The target was a serine hydrolase.

Target sequence: MKQTIAMKQAAFEELMREHGFQYLGATTYDGSFIYQRTWHRTGEVAFYGPMESTYKIMAHISYGVPIIQLFEDGRALGTRDYSSPKRAINAIREILRCAGYEL

Starting nanobody, numbered sequentially along the chain: QVQLQESGGGLVQAGGSLRLSCAASGRTSGINLVGWYRQAPGKERELVATIASGGDTNYADSVRGRFTIARDNAKNTVYLQMNSLNPEDTAVYYCNALWREPGSRFFYEYWGQGTQVTVSS

Predicted complex (target, then binder):
Amino acid sequence: MKQTIAMKQAAFEELMREHGFQYLGATTYDGSFIYQRTWHRTGEVAFYGPMESTYKIMAHISYGVPIIQLFEDGRALGTRDYSSPKRAINAIREILRCAGYEL
Amino acid sequence: QVQLQESGGGLVQAGGSLRLSCAASGRTSGINLVGWYRQAPGKERELVATIASGGDTNYADSVRGRFTIARDNAKNTVYLQMNSLNPEDTAVYYCNALWREPGSRFFYEYWGQGTQVTVSS
Repeated sequence: MKQTIAMKQAAFEELMREHGFQYLGATTYDGSFIYQRTWHRTGEVAFYGPMESTYKIMAHISYGVPIIQLFEDGRALGTRDYSSPKRAINAIREILRCAGYEL
Repeated sequence: QVQLQESGGGLVQAGGSLRLSCAASGRTSGINLVGWYRQAPGKERELVATIASGGDTNYADSVRGRFTIARDNAKNTVYLQMNSLNPEDTAVYYCNALWREPGSRFFYEYWGQGTQVTVSS
């Protein structure tokens, strides 16, 4: 079943709010809304003491295509696009579950 | 390709005002969103306000009605006007930009080095 671009955008934005994402602003190139979710992780202490990192998922939907970017302390770790908002949120849930967070 | 420099921090009495500036240089035409964040001692960095290149603004609930974000395109500078300050606003304030190559849907993130704001009671 296929959704229109507008329906995909509305579904995506609802999922962002439901999953604790923070609205940042609109893109200039297509007016889509940018969302982020940040979490902090303290690393292993076995060798050189505690290491702390800040992770961010930044998400927006461009012409009906959800885009997820992952950052560690401001460095881009990876970027993926997805065929639907449902697939994007499932990927986000997996990322957050691995980090120890509930959705 | 973008550098951000904050200024305007300092010491101010509760109830007072300050205006922070974030001057951008480099490939500034690629900037899509500028944000102010703050980090108080022992706390996590939190979003304060954003302004998109199209003019859309967004504010954290804790500052809504007291802080105003605005842009001067001629100077490539974003301002944060902070009114009715209270000691809980004490933090290092950081400027942040989301930047994009023409034609790309992917953003790069750039940070300034921060400016200290201290609000005394």

Every structure and binding effect described here was computed, not measured.

The first candidate changed the binder's asparagine 32 to glutamine in CDR1, where the asparagine only grazed target Thr27, Thr28 and Tyr29. The binder was predicted to bind about as before. Gln32 rested against target Tyr29 and binder Leu33 reached target Gly25, but binder Asn58 lost its packing with target Tyr23. These small shifts may have cancelled out, and the starting design stayed the baseline.

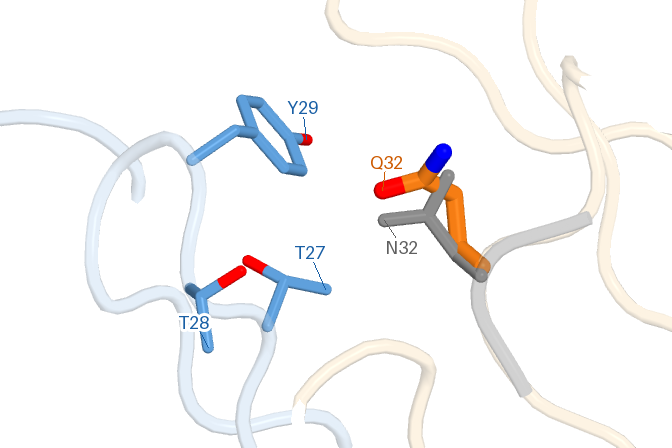
Asparagine 32 to glutamine, with the old side chain in gray, the new one in orange and target Thr27, Thr28 and Tyr29 in blue. In every panel, a dashed line is a polar contact in that particular model; the discussion ignores those that don't recur across predictions.

Next came two CDR3 substitutions, arginine 100 to glutamine and phenylalanine 106 to threonine. The arginine had lain against target Tyr29, and the phenylalanine against target Ile67 and Thr79. The model indicated essentially unaltered binding, so neither was kept. Gln100 still touched Tyr29, while Thr106 traded the ring's packing for a hydrogen bond to Thr79, which may have compensated.

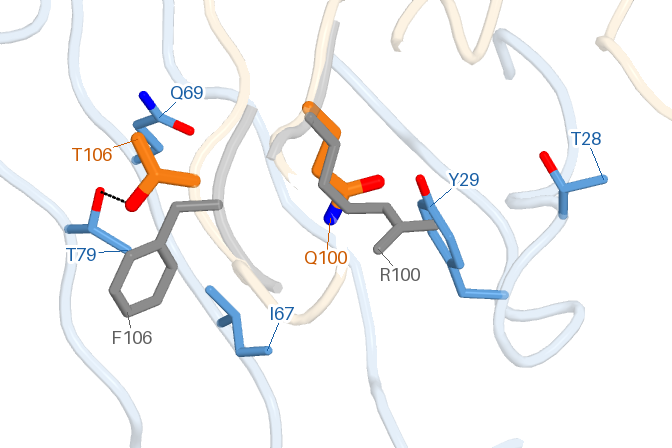
Arginine 100 to glutamine and phenylalanine 106 to threonine, with target Tyr29, Ile67 and Thr79.

Arginine 100 to valine put a short, branched side chain in place of the one lying on target Tyr29. In this variant, predicted recognition of the target was intact, and the baseline stood. Val100 made no lasting contact, and binder Arg105 exchanged its salt bridge with target Asp81 for a hydrogen bond to the backbone of target Ser62. The Tyr29 contact seemed dispensable in this background.

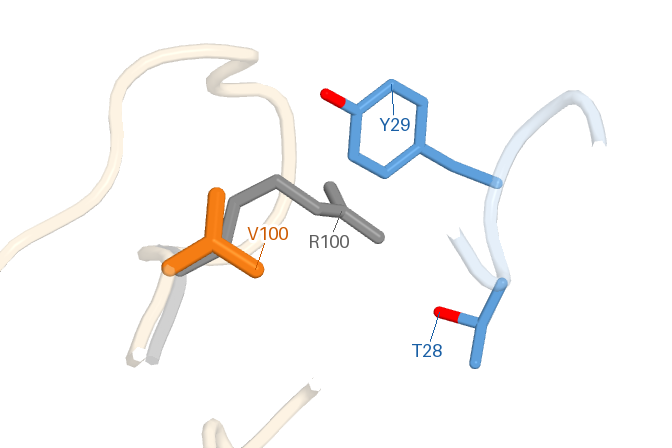
Arginine 100 to valine, beside target Thr28 and Tyr29.

In CDR1, leucine 33 to tryptophan replaced a side chain that sat against target Leu24. The binder was now expected to bind far less readily, and the substitution was dropped. The model could not place the binder reliably, leaving no new contacts to interpret. Possibly the indole was too large for the space the leucine filled.

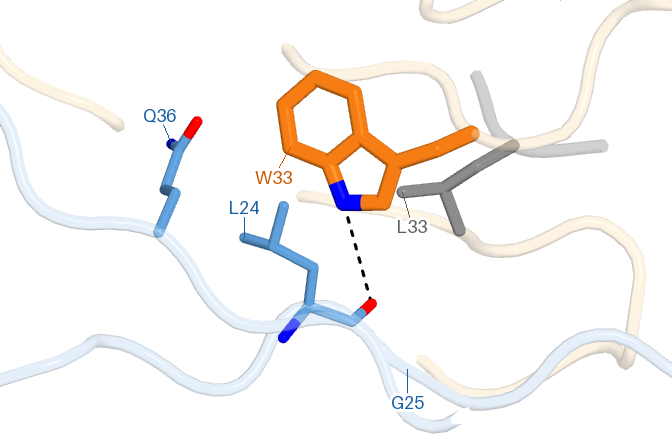
Leucine 33 to tryptophan, with target Leu24, Gly25 and Gln36.

Threonine 50 to valine altered a CDR2 residue that both touched target Leu24 and hydrogen-bonded to its backbone. The calculation returned impaired binding, so the threonine stayed. Val50 preserved the packing but not the bond. Valine has nearly the same shape, with a methyl in place of the hydroxyl, which made that missing bond the likely cause.

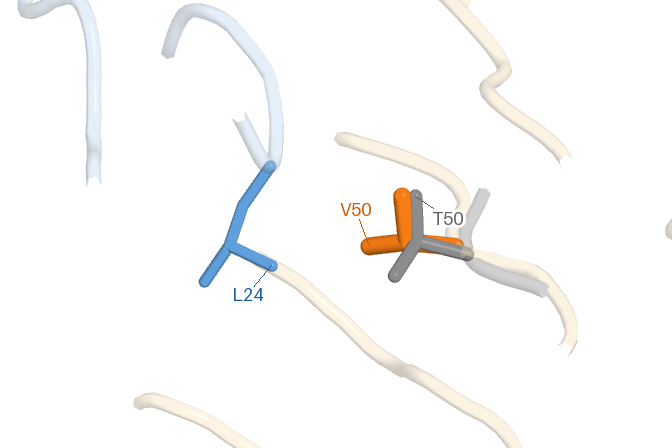
Threonine 50 to valine, next to target Leu24.

Another candidate combined threonine 50 to serine with arginine 100 to tyrosine, at the contacts with target Leu24 and Tyr29 respectively. Modelled recognition was much poorer, and both were discarded. Ser50 held the backbone hydrogen bond but lost the packing against Leu24, while Tyr100 still met Tyr29. The threonine's methyl may have mattered, though its loss could not be separated from the arrival of the tyrosine.

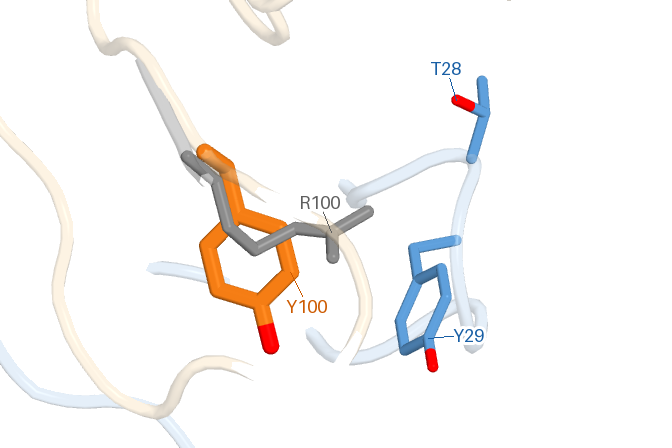
Arginine 100 to tyrosine, near target Thr28 and Tyr29.

Serine 53 to asparagine lengthened a CDR2 residue that only brushed target Thr28. The binder was computed to bind about as readily as the baseline, which was retained. Asn53 leaned on target Thr27, binder Leu33 reached target Gly25, and binder Asp56 hydrogen-bonded to the backbone of target Ala26. The cost of stripping water from polar groups perhaps offset these additions.

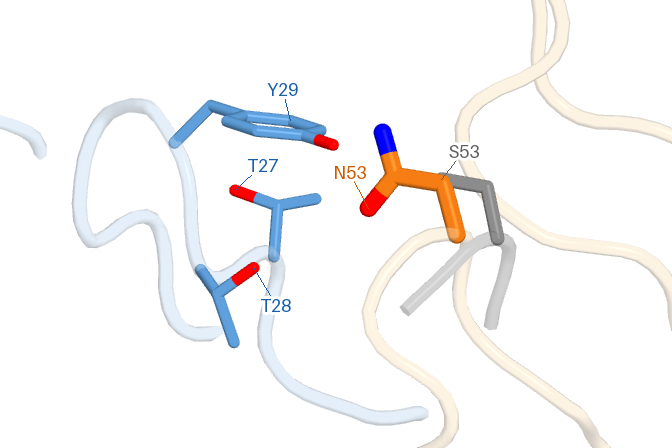
Serine 53 to asparagine, with target Thr27, Thr28 and Tyr29.

Leucine 98 to methionine and phenylalanine 107 to tryptophan were made together in CDR3. Both original residues covered target Ile34 and Met58, and Phe107 also touched target His60 and bonded through its backbone to target Gln69. The model gave weaker binding, and the pair was set aside. Trp107 kept the phenylalanine's contacts, but Met98 lost Ile34. Packing also disappeared between binder Asn58 and target Tyr23, and between binder Phe106 and target Thr79. Either substitution might have disturbed a close hydrophobic fit.

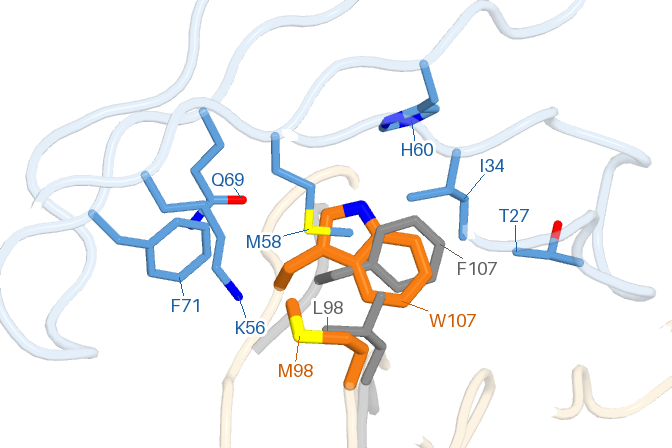
Leucine 98 to methionine and phenylalanine 107 to tryptophan, with target Ile34, Met58, His60 and Gln69.

Serine 53 to alanine was then paired with phenylalanine 106 to tyrosine. The serine had skimmed target Thr28, and the phenylalanine had rested on target Ile67 and Thr79. Predicted recognition was better, and this candidate became the baseline, carrying both substitutions forward. Tyr106 retained the ring's contacts and added packing and a hydrogen bond with target Asp81, whose carboxylate is a natural partner for a phenolic hydroxyl. Ala53 still hardly met the target, but binder Asn32 gained a hydrogen bond to the backbone of target Ala26, and binder Arg100 one to target Thr28. The tyrosine offered the most direct explanation, although neither substitution was tested alone.

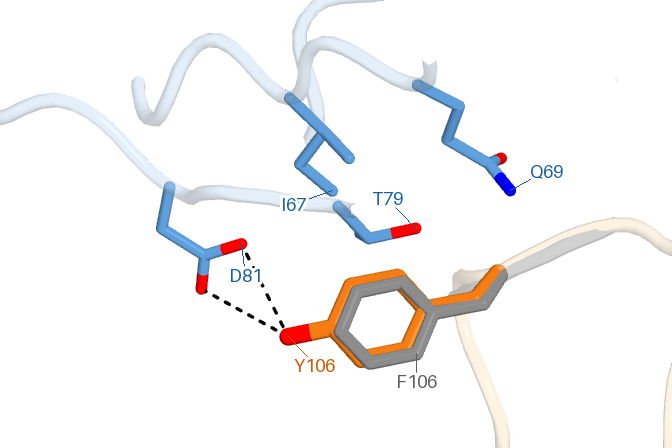
Phenylalanine 106 to tyrosine, with target Ile67, Gln69, Thr79 and Asp81.

Arginine 105 to phenylalanine followed in CDR3. In the new baseline, the arginine touched target Tyr29 and Ile67, formed a salt bridge with target Asp81 and bonded through its backbone to target His60. The binder was predicted to bind less readily, so the arginine was kept. Phe105 held all of those contacts except the salt bridge and added target Ser62 and Tyr63, while binder Phe107 slipped off target Thr27. A flexible cation may have suited this site better than a rigid ring, though the bridge itself had been lost without penalty in the Val100 candidate.

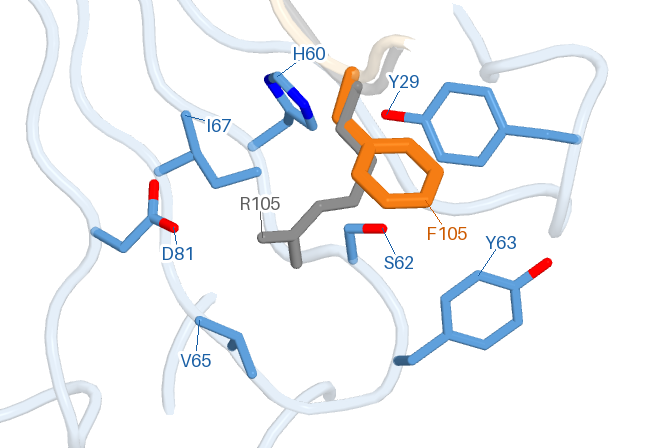
Arginine 105 to phenylalanine, among target Tyr29, His60, Ser62, Tyr63, Ile67 and Asp81.

Glutamate 109 to aspartate shortened a CDR3 residue that lay against target Lys56 and Phe71 and formed a salt bridge with the lysine. The model reported improved binding, and the substitution joined the baseline. Asp109 kept those interactions and also touched target Gly74. Elsewhere, binder Leu33 gained packing with target Gly25, and binder Asn58 lost its packing with target Tyr23. With one methylene fewer, the acid probably made the same charge pair with a closer fit and less flexibility to give up.

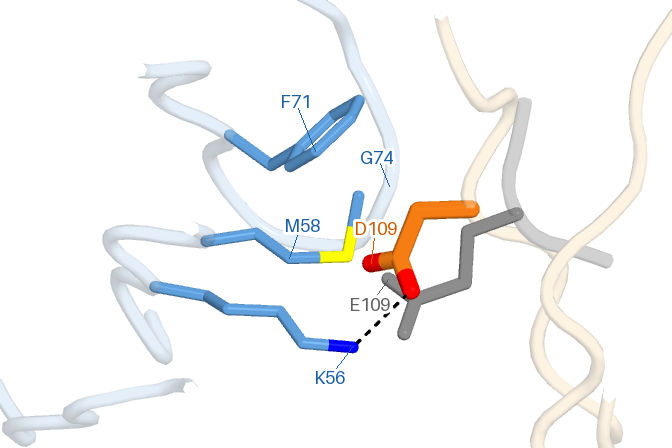
Glutamate 109 to aspartate, with target Lys56, Met58, Phe71 and Gly74.

The next candidate carried asparagine 32 to serine and tyrosine 106 to serine. By now Asn32 touched target Thr27 and hydrogen-bonded to the backbones of target Ala26 and Thr28, as well as the Thr28 side chain. Tyr106 spanned target Ile67, Thr79 and Asp81. Computed recognition was poorer, and the baseline held. Ser32 had no stable contact, and Ser106 made only a hydrogen bond to Thr79. Packing also thinned at target Gln36, Lys56 and Ser62, though it returned at target Tyr23. Both serines looked too short to replace what was removed, but their shares of the loss were unknown.

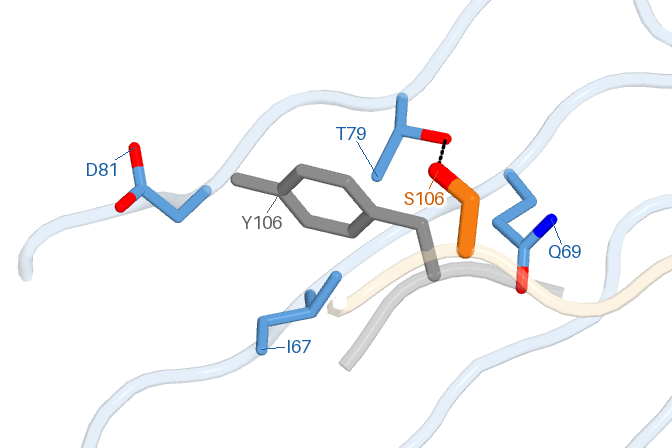
Tyrosine 106 to serine, with target Ile67, Gln69, Thr79 and Asp81.

Arginine 100 to leucine revisited the binder residue resting on target Tyr29. This binder was expected to bind much less readily and was not pursued. Leu100 still touched Tyr29, and the only loss was packing between binder Asp109 and target Lys56. The contacts did not explain so large a drop, especially as valine had been tolerated here in the starting design.

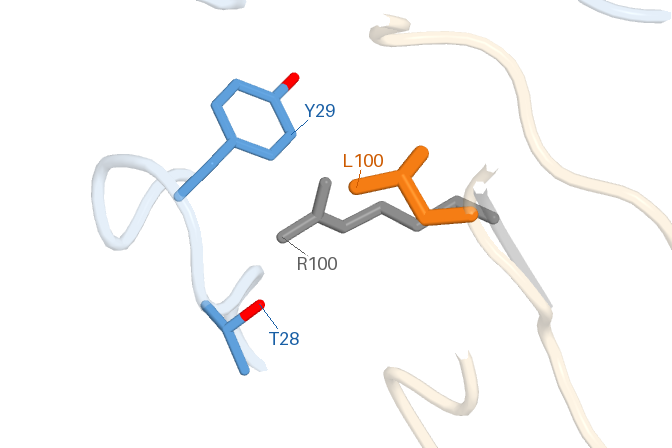
Arginine 100 to leucine, beside target Thr28 and Tyr29.

Alanine 53 to glycine came with phenylalanine 107 to asparagine. The alanine scarcely reached target Thr28, whereas the phenylalanine lay across target Thr27, Ile34, Met58 and His60. The prediction was severely impaired binding, and neither was adopted. Asn107 kept the backbone bond to target Gln69 and added another hydrogen bond to it, but packed only against Met58. Gly53 stayed peripheral. Binder Arg100 gained a salt bridge to target Asp30 and a hydrogen bond to target Ser32, while binder Asn32 lost its bond to the Thr28 backbone. The new polar contacts apparently could not replace a ring on a hydrophobic patch, though a more flexible CDR2 may also have contributed.

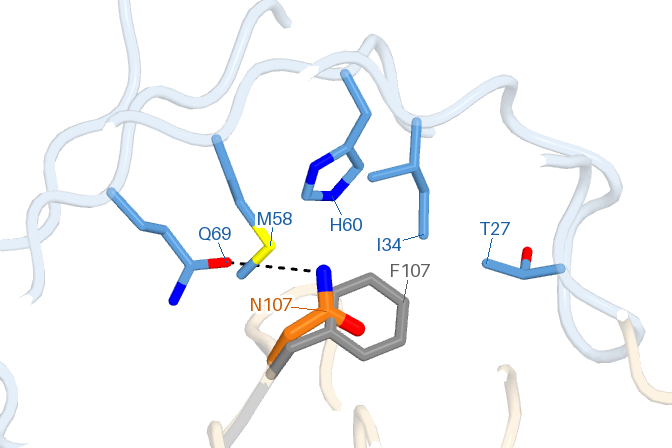
Phenylalanine 107 to asparagine, with target Thr27, Ile34, Met58, His60 and Gln69.

Arginine 105 to asparagine replaced a residue that, in this baseline, lay along target Ser62 and Ile67 and bonded through its backbone to target His60. Recognition was far poorer in the model, so Arg105 remained. Asn105 retained only Ile67. Binder Asn32 also lost its bond to the backbone of target Thr28, and binder Asp109 its packing with target Lys56. Since even the main-chain bond to His60 vanished, the long side chain may have helped position the loop.

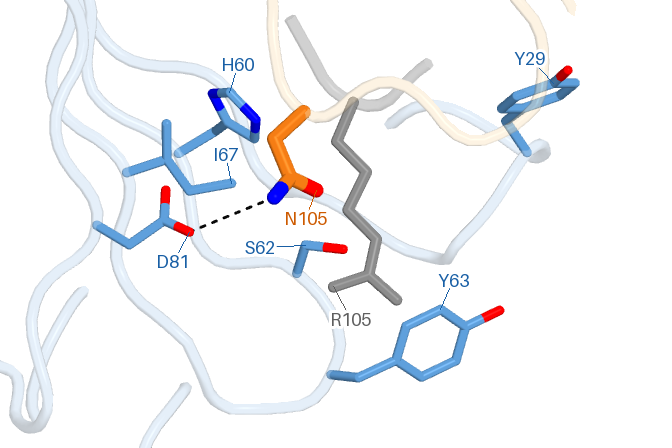
Arginine 105 to asparagine, with target His60, Ser62, Ile67 and Asp81.

Asparagine 32 to tyrosine exchanged the small CDR1 amide that hydrogen-bonded to target Ala26 and Thr28 for an aromatic ring. The binder was computed to bind far less readily, and the baseline was unchanged. No trustworthy bound arrangement emerged. Presumably the ring could neither fit so near the target backbone nor reproduce the amide's bonds.

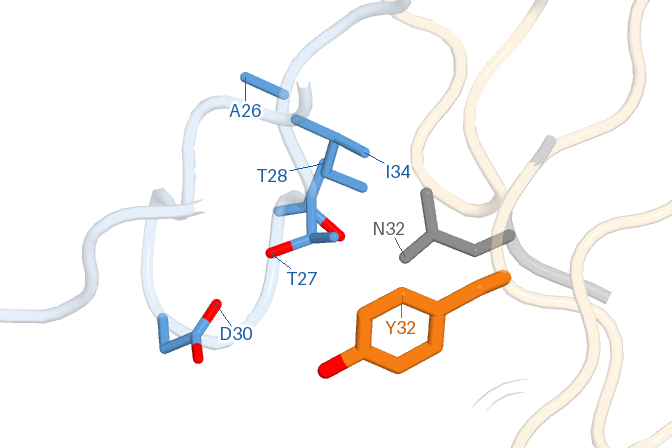
Asparagine 32 to tyrosine, with target Ala26, Thr27, Thr28, Asp30 and Ile34.

In CDR2, asparagine 58 to histidine changed a residue that hydrogen-bonded to the backbone of target Tyr23. The model showed reduced binding, and the asparagine was retained. His58 kept the bond and added packing with Tyr23, but binder Leu33 lost target Gly25 and binder Asp109 lost its packing with target Lys56. The local contacts did not account for the result, though the ring might have shifted how the binder sat.

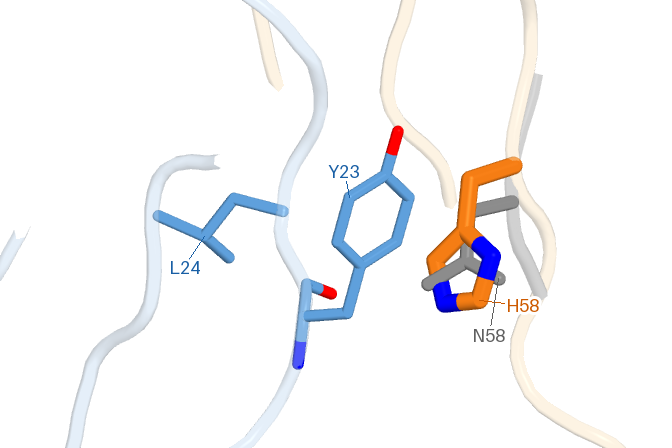
Asparagine 58 to histidine, beside target Tyr23 and Leu24.

Threonine 50 to tryptophan replaced the CDR2 residue that packed against target Leu24 and bonded to its backbone. Predicted recognition was much poorer, and the candidate was dropped. The model found no dependable placement for the binder. A site close enough for a short hydroxyl-bearing side chain to reach the target backbone probably had no room for an indole.

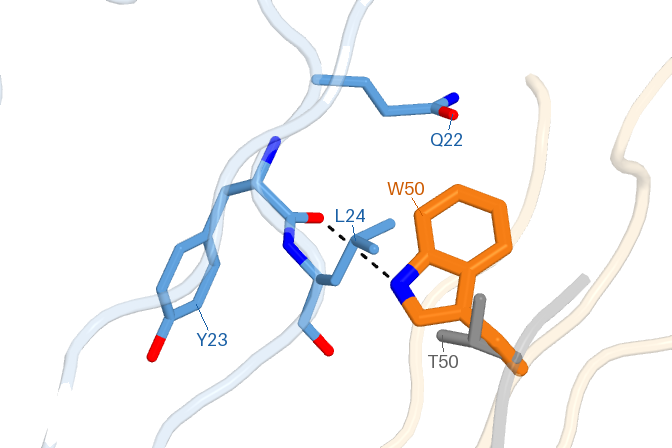
Threonine 50 to tryptophan, with target Gln22, Tyr23 and Leu24.

Leucine 33 to alanine trimmed the CDR1 side chain covering target Leu24 and Gly25. The binder was predicted to bind far less readily, so the leucine stayed. Ala33 made no persistent contact, binder Thr50 lost its bond to the Leu24 backbone, and binder Leu98 left target Ile34. New hydrogen bonds from binder Tyr37 and Asn96 to target Lys56, and from binder Asp56 to target Tyr23, did not make up the difference. Together with the tryptophan result, this suggested that the site needed a medium-sized hydrophobic residue.

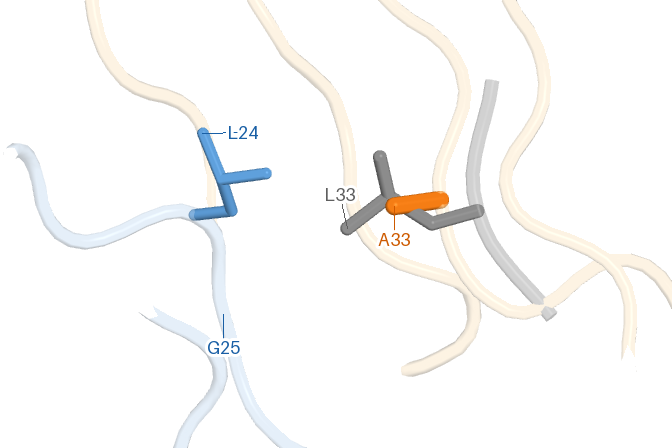
Leucine 33 to alanine, with target Leu24 and Gly25.

The best design overall carried serine 53 to alanine, phenylalanine 106 to tyrosine and glutamate 109 to aspartate. Its predicted binding was far better than that of the starting nanobody, and its interface was modelled with confidence.

Final sequence: QVQLQESGGGLVQAGGSLRLSCAASGRTSGINLVGWYRQAPGKERELVATIAAGGDTNYADSVRGRFTIARDNAKNTVYLQMNSLNPEDTAVYYCNALWREPGSRYFYDYWGQGTQVTVSS

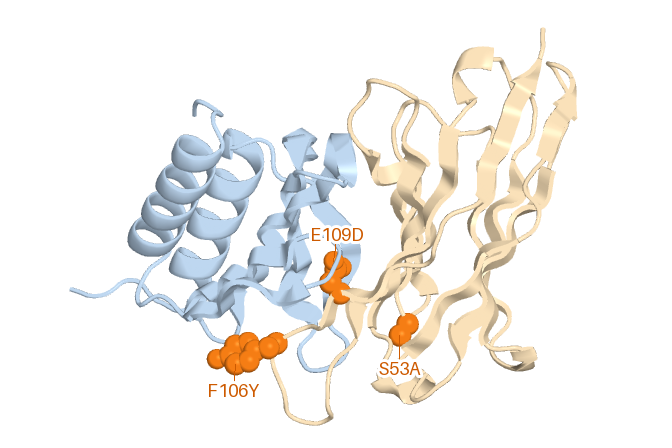
The final complex, with the target in pale blue, the binder in pale orange and binder Ala53, Tyr106 and Asp109 as orange spheres.

For a binder to this target, the predictions favored a CDR3 that covered the hydrophobic residues on the target's strands and paired with the charges beside them. That meant binder Leu98 and Phe107 over target Ile34 and Met58, a tyrosine at 106 reaching from target Ile67 to Asp81, a long arginine at 105 alongside target His60 and Ser62, and the shorter acid at 109 facing target Lys56.

Along target Tyr23 to Thr28, they favored compact side chains that could hydrogen-bond to the backbone: asparagine at binder positions 32 and 58, and threonine at 50, with binder Leu33 packed against target Leu24. The framework's Tyr37, Glu44 and Leu47 also touched the target but were never varied. Binder position 53 appeared fairly permissive, whereas arginine was the safest choice at 100, where replacements gave mixed results.

The predictions argued against large rings at binder positions 32, 33 and 50, against removing the hydroxyl at 50, and against shrinking Leu33, Arg105 or, on the evidence of a paired substitution, Phe107. Extra contacts alone were a poor guide, since several candidates gained them with no improvement in predicted binding.